Biochemist: Which surface of the target does this nanobody cover?

Structural biologist: The target is a family 25 glycosyltransferase from Sphingobacterium, and the covered surface combines loops rich in acidic residues with parts of several strands and helices. All the structures and binding outcomes here come from computation, not measurement.

Biochemist: The target sequence is: MKENIPVFAINLEDRIDRRDHILKQFAGKSEFEFTLFKAVRHKIGAVGLWRTVYNIVKEAGAKQLPYIIVCEDDHCFTPHYNVAELRNTIAKAEHLCSDILLGGVSHFEDAVQVEQELFWLNHFTGFQFAIIYKRFFQRILALRFNDDDDIDLKISEISGGIHCIYPFISIQEEFGYSDVTIKNAEPGIVEEYFVKSQKRLETLSFLRGHFDNLHNNKENGK

The starting nanobody is: QVQLVESGGGLVQPGGSLRLSCAASGFTFGIKSIAWFRQAPGKEREGVSWLYLPIDKKTYVDSVKDRFTISRHNANNTVYLQMNMLKPEDTAIYYCAALRFPTSPGDDGGRAYWGQGTQVTVSS

Predicted complex (target, then binder):
């Protein structure tokens, strides 16, 4: 019997539209052991998120879980999601000594394709669907987090073992009552970030395939 | 630390033009946009124009569309708002803001860093 995949979905209780959204995303996906985890309220949302992740990782360590998925309540599955592929990719990234495996990113600085479905990343944004491996738990628990920090940037500072699933299986949904983002002149900007990031990875994947074919064609004394 | 300094405000007649400048420093990778907001006396602060950095996209509220242009000069790390065909209803304090889109499930409203503001007055 395959074990269920542990998911902790972070939600503030009074954000009912976000709660309904994340419950819908996981509806009918029995492969997940889903927990709706109460977010820590804080005047700085990034600090609240960090404290919530800290609590989740502490619980995961006490339960001796080999990995967990931490999921924000704005996560959306893409049509590329497949449970068998996810299980295989989690195992591959673990074998590569990954600290964190991301379902998708809104931006990144550098990337190297390490498997057909996996990229190594340097400096990323987008923490909405993150597999965190046990090897990284203690570094998360020891992390010093200040009021100006963000969890994705902070993880990028302390880890060289960041991987991302390709094509993306997760993006972020916009919710229209953030007082800063609700004033955007055009909805859909967040999705555009993910589209551009995935297009950048698509180009790198094409180039890897192209050069692999050239190398193979030169094989055997051409 | 993110720091933003606006300049270029002043008094102008209806139909005139002004160019606002926002000198930015201390940016982190997580800043997703630079925006102009304005606040008229007795009114709430409202967005005017956005420059979305990762995708190099510009947007405007309808009331300023085709009159205002947001732009960026990477060499001096400055964002501009060119305001043409100014009307008395454009009178406000104009603020530059550096915005991080919220990725957190909390109600943090995104993280914004604000300049001090520059007064624009459109009057006969």
């Amino acid at each position: 019997m395959k074990e269920n995949i542990p998911v902790f979905a972070i939600n503030l209780e009074d954000r009912i539209d976000r709660r309904d959204h994340i419950l819908k995303q996981f509806a009918g996906k029995s492969e997940f052991e889903f927990t709706l985890f109460k977010a820590v309220r804080h005047k700085i949302g990034a600090v609240g998120l960090w404290r919530t992740v800290y609590n989740i990782v502490k619980e995961a360590g006490a339960k001796q879980l080999p990995y967990i998925i931490v999921c924000e309540d704005d996560h959306c599955f893409t049509p590329h999601y497949n449970v068998a592929e996810l299980r295989n990719t989690i195992a591959k990234a673990e074998h590569l000594c990954s600290d964190i495996l991301l379902g998708g990113v809104s931006h990144f600085e550098d990337a190297v394709q390490v498997e057909q479905e996996l990229f190594w990343l340097n400096h990323f944004t987008g923490f909405q669907f993150a597999i965190i491996y046990k090897r990284f738990f203690q570094r998360i628990l020891a992390l010093r987090f200040n009021d100006d920090d963000d969890i994705d940037l902070k993880i990028s500072e302390i880890s060289g073992g960041i991987h991302c699933i390709y094509p993306f299986i997760s993006i972020q949904e916009e919710f229209g009552y953030s007082d800063v983002t609700i004033k955007n002149a055009e909805p859909g900007i967040v999705e555009e970030y993910f589209v551009k990031s995935q297009k950048r990875l698509e180009t790198l994947s094409f180039l890897r395939g192209h050069f692999d074919n050239l190398h193979n064609n030169k094989e055997n004394g051409k | 630390q993110v720091q933003l300094v606006e300049s270029g405000g002043g008094l102008v007649q209806p139909g005139g033009s002004l160019r606002l400048s926002c000198a930015a420093s201390g940016f982190t990778f997580g800043i997703k946009s630079i925006a102009w907001f304005r606040q008229a006396p007795g009114k709430e602060r409202e967005g005017v124009s956005w420059l979305y950095l990762p995708i190099d996209k510009k947007t405007y509220v309808d009331s300023v569309k085709d009159r205002f242009t947001i732009s960026r000069h990477n060499a001096n790390n400055t964002v501009y708002l060119q305001m043409n065909m100014l009307k008395p209803e454009d009178t406000a304090i104009y603020y530059c803001a550096a915005l991080r889109f919220p990725t957190s499930p909390g109600d943090d409203g995104g993280r914004a860093y604000w300049g001090q503001g520059t007064q624009v007055t459109v009057s006969s």

Numbering runs sequentially along each chain, with no antibody scheme. Does binding get better or worse with L99Y?

Structural biologist: Much worse, the prediction says. The binder's Leu99, in CDR3, rests against target Val180. Tyrosine may be too bulky there, but the mutant cannot be placed reliably on the target, so that is a guess.

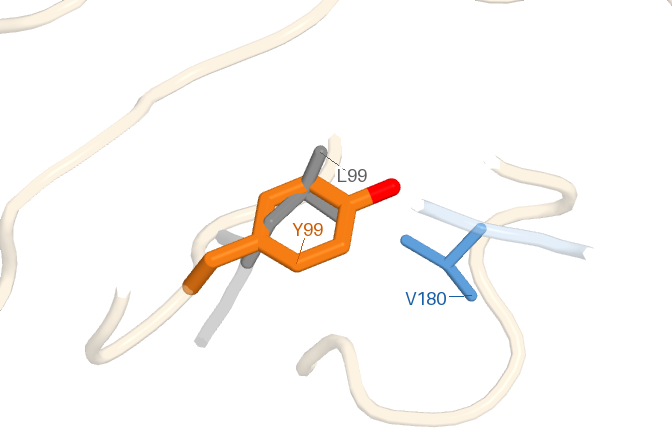
L99Y near target Val180, with the old side chain in gray, the new one in orange and the target in blue. Dashes in these pictures mark polar contacts in a single prediction; the text follows the consensus of the predictions, so the two can differ.

Biochemist: What consequence does F29K+L99M+F101K have?

Structural biologist: Predicted binding becomes far weaker. Binder Phe29, in CDR1, normally lies against target His107, Phe124 and their neighbours, while CDR3's Leu99 meets target Val180 and its Phe101 meets target Thr181, Ile189 and Tyr193. Charged lysines probably suit these patches poorly, but no dependable pose emerges and no one replacement can be blamed. The starting design remains the reference, our best so far.

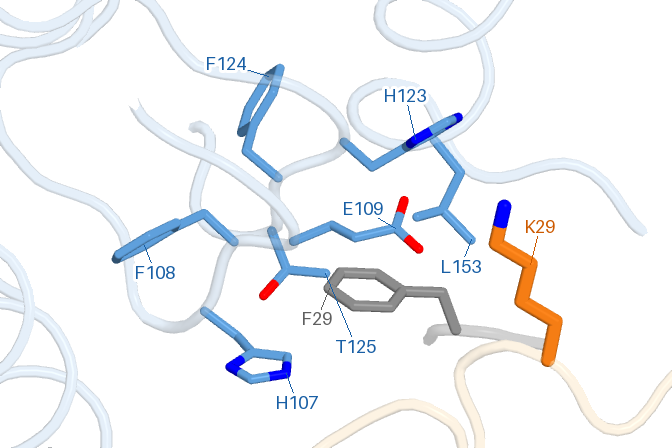
F29K with target His107, Phe108, Glu109, His123, Phe124, Thr125 and Leu153.

Biochemist: Is binding enhanced by Y52H?

Structural biologist: Yes, it is predicted to be. In CDR2, Tyr52 contacts target Ile189. Histidine keeps that contact and also sits against target Tyr193, hydrogen bonding to it. The smaller polar ring seems to fit this helix better, although a few contacts elsewhere are lost. This mutant becomes the reference.

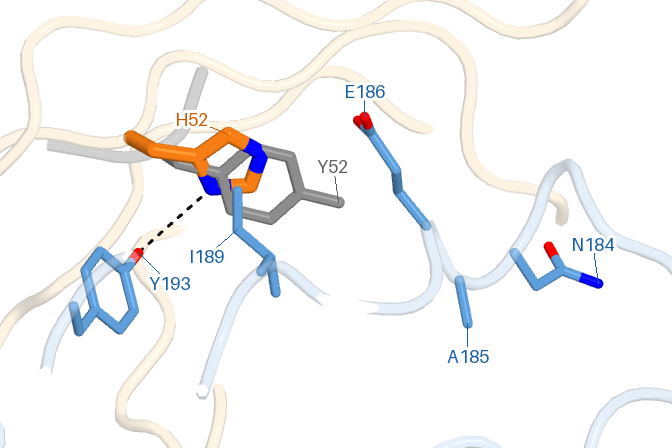
Y52H with target Asn184, Ala185, Glu186, Ile189 and Tyr193.

Biochemist: Does D107N improve binding?

Structural biologist: No, it is computed to be roughly neutral. CDR3's Asp107 has no stable partner, and asparagine only grazes target Arg15. A hydrogen bond from binder Thr103 to target Asp150 disappears without evident cost. The reference stays.

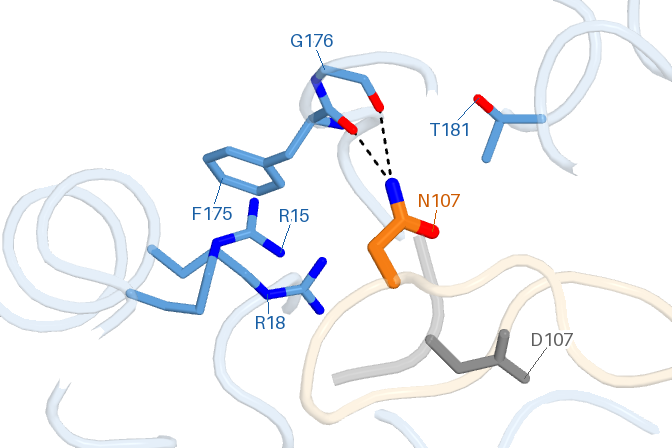
D107N with target Arg15, Arg18, Phe175, Gly176 and Thr181.

Biochemist: Up, down or flat: how does K57R+G106A+D107N affect binding?

Structural biologist: Up, in the prediction. In CDR2, Arg57 keeps lysine's salt bridges to target Glu186 and Glu192 and leans on Ile189. In CDR3, Ala106 and Asn107 merely brush the target. The pose shifts, bringing binder Arg100 against target Leu153 and binder Pro102 against target Val190. D107N alone is neutral, and the gain cannot be assigned to any single replacement. All three enter the reference.

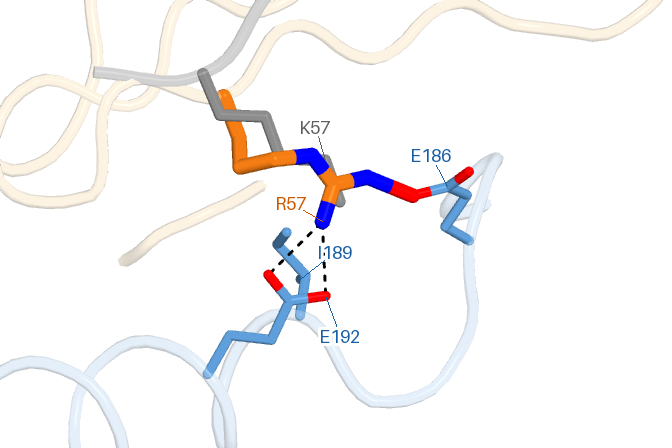
K57R with target Glu186, Ile189 and Glu192.

Biochemist: Is binding better or worse with K32M?

Structural biologist: It is expected to be far worse. CDR1's Lys32 hydrogen bonds to target Thr125 and holds target Tyr193 through packing and a backbone hydrogen bond. Methionine makes no lasting contact, and as the binder moves, its Phe29 loses several partners. Lysine's amino group, which methionine lacks, probably helps position the loop.

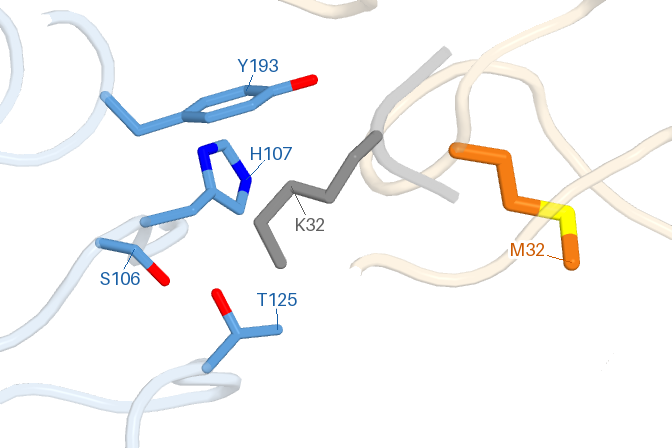
K32M with target Ser106, His107, Thr125 and Tyr193.

Biochemist: What does S104T do to binding?

Structural biologist: Predicted binding is about unchanged. CDR3's Ser104 touches target Tyr177, whereas threonine finds no steady partner, which suggests that this contact matters little. The reference keeps serine.

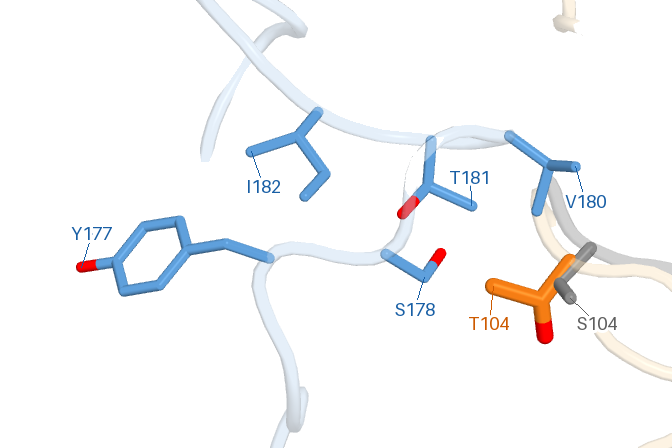
S104T with target Tyr177, Ser178, Val180, Thr181 and Ile182.

Biochemist: Is binding enhanced by G109Y?

Structural biologist: Yes, modelled binding is enhanced. CDR3's Gly109 offers only a backbone hydrogen bond to target Gly45. Tyrosine settles among target Ile10, Leu12, Leu49 and Asp73, hydrogen bonding to Asp73 and the backbone of Ile10. A ring tipped with a hydroxyl seems well matched to this hydrophobic pocket with polar partners. Binder Gly110 takes over the bond to Gly45, and this mutant is the new reference.

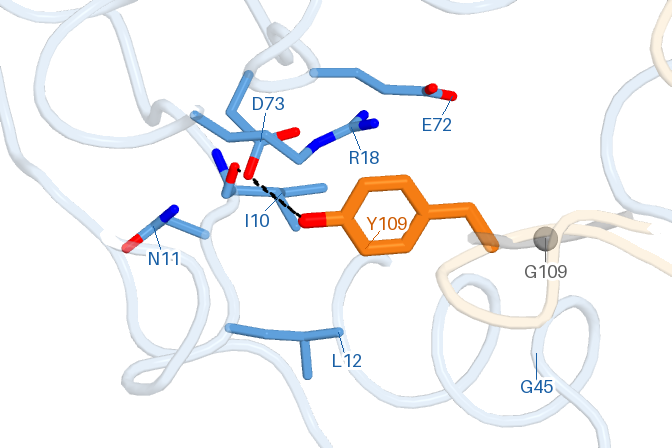
G109Y with target Ile10, Asn11, Leu12, Arg18, Gly45, Glu72 and Asp73.

Biochemist: Does K32N improve binding?

Structural biologist: No, it makes predicted binding much worse. Asparagine retains the contacts with target Tyr193 but loses the hydrogen bond to Thr125, and the pose shifts. Taken with methionine, this suggests that the position needs both reach and a hydrogen bond donor, perhaps a charged one.

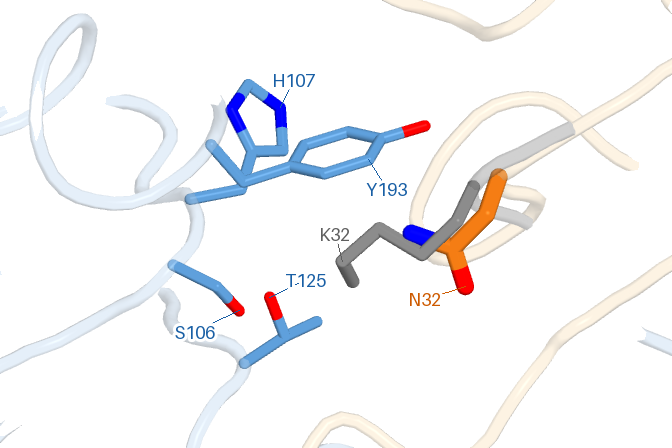
K32N with target Ser106, His107, Thr125 and Tyr193.

Biochemist: Up, down or flat for Y113F?

Structural biologist: Flat, as computed. Tyr113, at the end of CDR3, only skims target Asp148 and Asp150, and phenylalanine makes no persistent contact. The hydroxyl appears dispensable, though the reference retains it.

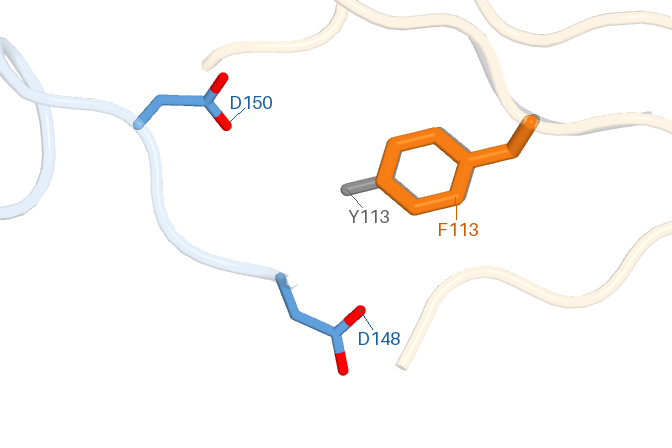
Y113F with target Asp148 and Asp150.

Biochemist: Does binding get better or worse with G110A?

Structural biologist: Far worse, by prediction. The backbone of CDR3's Gly110 hydrogen bonds to those of target Gly45 and Ala46. Alanine loses both bonds, and the binder shifts, breaking its Lys32 hydrogen bonds too. So close an approach may leave no room for a methyl group, or may need a backbone shape that favors glycine.

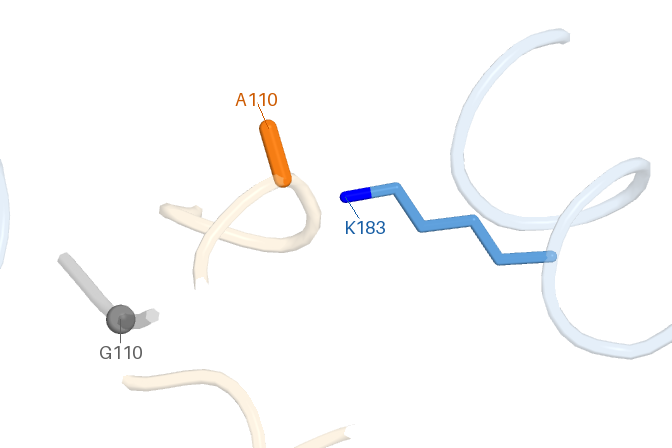
G110A with target Lys183, the earlier binder laid onto the new pose.

Biochemist: What consequence does R57W+T103R+P105H have?

Structural biologist: Modelled binding becomes much weaker. Binder Trp57 lies against target Ile189 and Glu192 but cannot form arginine's salt bridges. In CDR3, position 103 trades a hydrogen bond to target Glu174 for salt bridges to Asp150 and Asp152, while His105 gives up proline's contact with target Val180. The pose changes, and binder Lys32 loses its hydrogen bonds. The new salt bridges apparently cannot compensate, but the three effects cannot be separated.

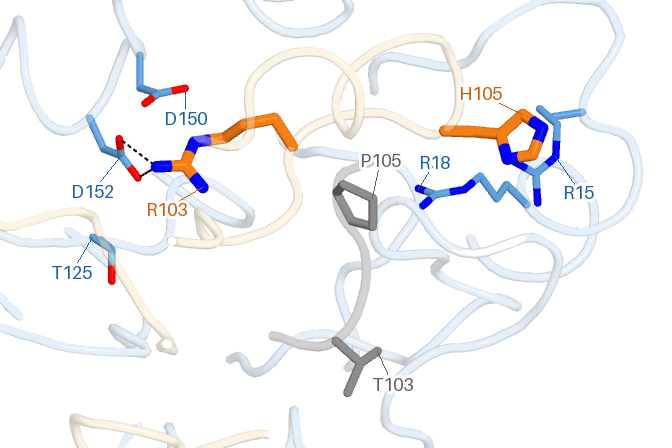
T103R+P105H with target Arg15, Arg18, Thr125, Asp150 and Asp152.

Biochemist: Is binding enhanced by S104F?

Structural biologist: No, it is predicted to be essentially unaltered. Where serine meets only target Tyr177, phenylalanine spreads across Glu174 through Tyr177 and reaches Ile182. The contacts do not explain why that brings no gain. The reference stands.

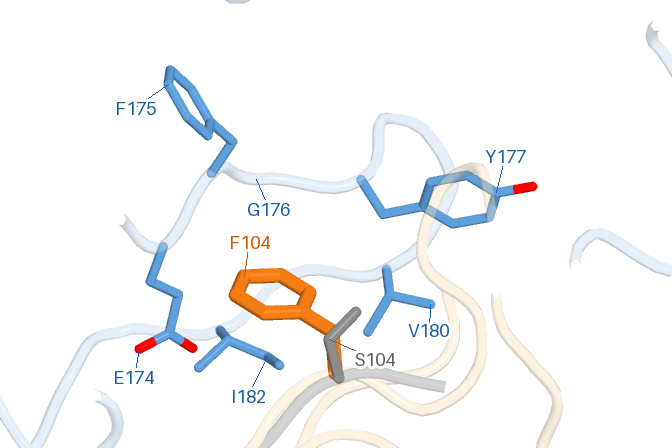
S104F with target Glu174, Phe175, Gly176, Tyr177, Val180 and Ile182.

Biochemist: Does K32F+H52W+P105L improve binding?

Structural biologist: No, expected binding is far worse. Binder Phe32 loses lysine's hold on target Thr125 and Tyr193. Binder Trp52 contacts target Ile182, Ala185 and Ile189 but lacks histidine's bond to Tyr193, and binder Leu105 leaves target Val180. The pose shifts as well. Losing Lys32 is a plausible cause given the single replacements there, but the other two changes may contribute.

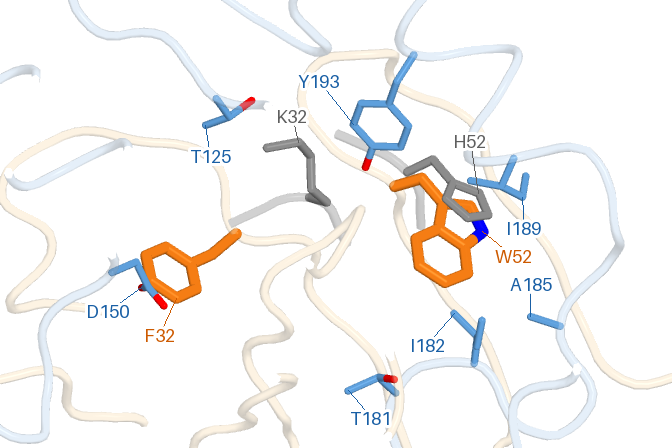
K32F+H52W with target Thr125, Asp150, Thr181, Ile182, Ala185, Ile189 and Tyr193.

Biochemist: Which design comes out best overall?

Structural biologist: The one carrying Y52H+K57R+G106A+D107N+G109Y. It is predicted to bind far better than the start, with a confidently modelled interface.

Its sequence is: QVQLVESGGGLVQPGGSLRLSCAASGFTFGIKSIAWFRQAPGKEREGVSWLHLPIDRKTYVDSVKDRFTISRHNANNTVYLQMNMLKPEDTAIYYCAALRFPTSPANDYGRAYWGQGTQVTVSS

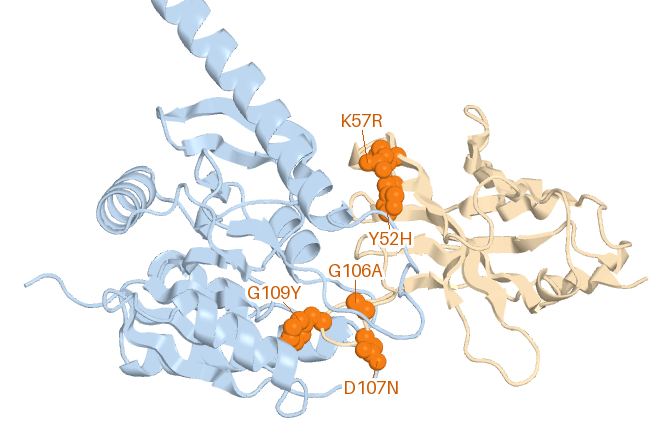
The whole final complex, with the target in pale blue, the binder in pale orange and side chains that differ from the start as orange spheres.

Biochemist: So what does this target want from a binder?

Structural biologist: In CDR3, the predictions favor tyrosine at 109 for the pocket around target Ile10 and Asp73, followed by glycine at 110 for backbone pairing. In CDR1 they favor lysine at 32 to reach target Thr125, and in CDR2 histidine at 52 beside target Tyr193. Binder Phe29 supplies broad aromatic packing, though it is never changed alone.

Charges are also matched in the favored model. Binder Arg57 faces target Glu186 and Glu192, binder Arg100 and Arg111 face the acidic stretch around target Asp150, and binder Asp108 pairs with target Arg15 and Arg18.

Binder positions 104, 107 and 113 tolerate the replacements tried. The predictions argue against replacing Lys32, enlarging Gly110 or putting tyrosine at 99. They also disfavor the combinations that put lysines in place of Phe29 and Phe101 or add bulk at several interface positions at once.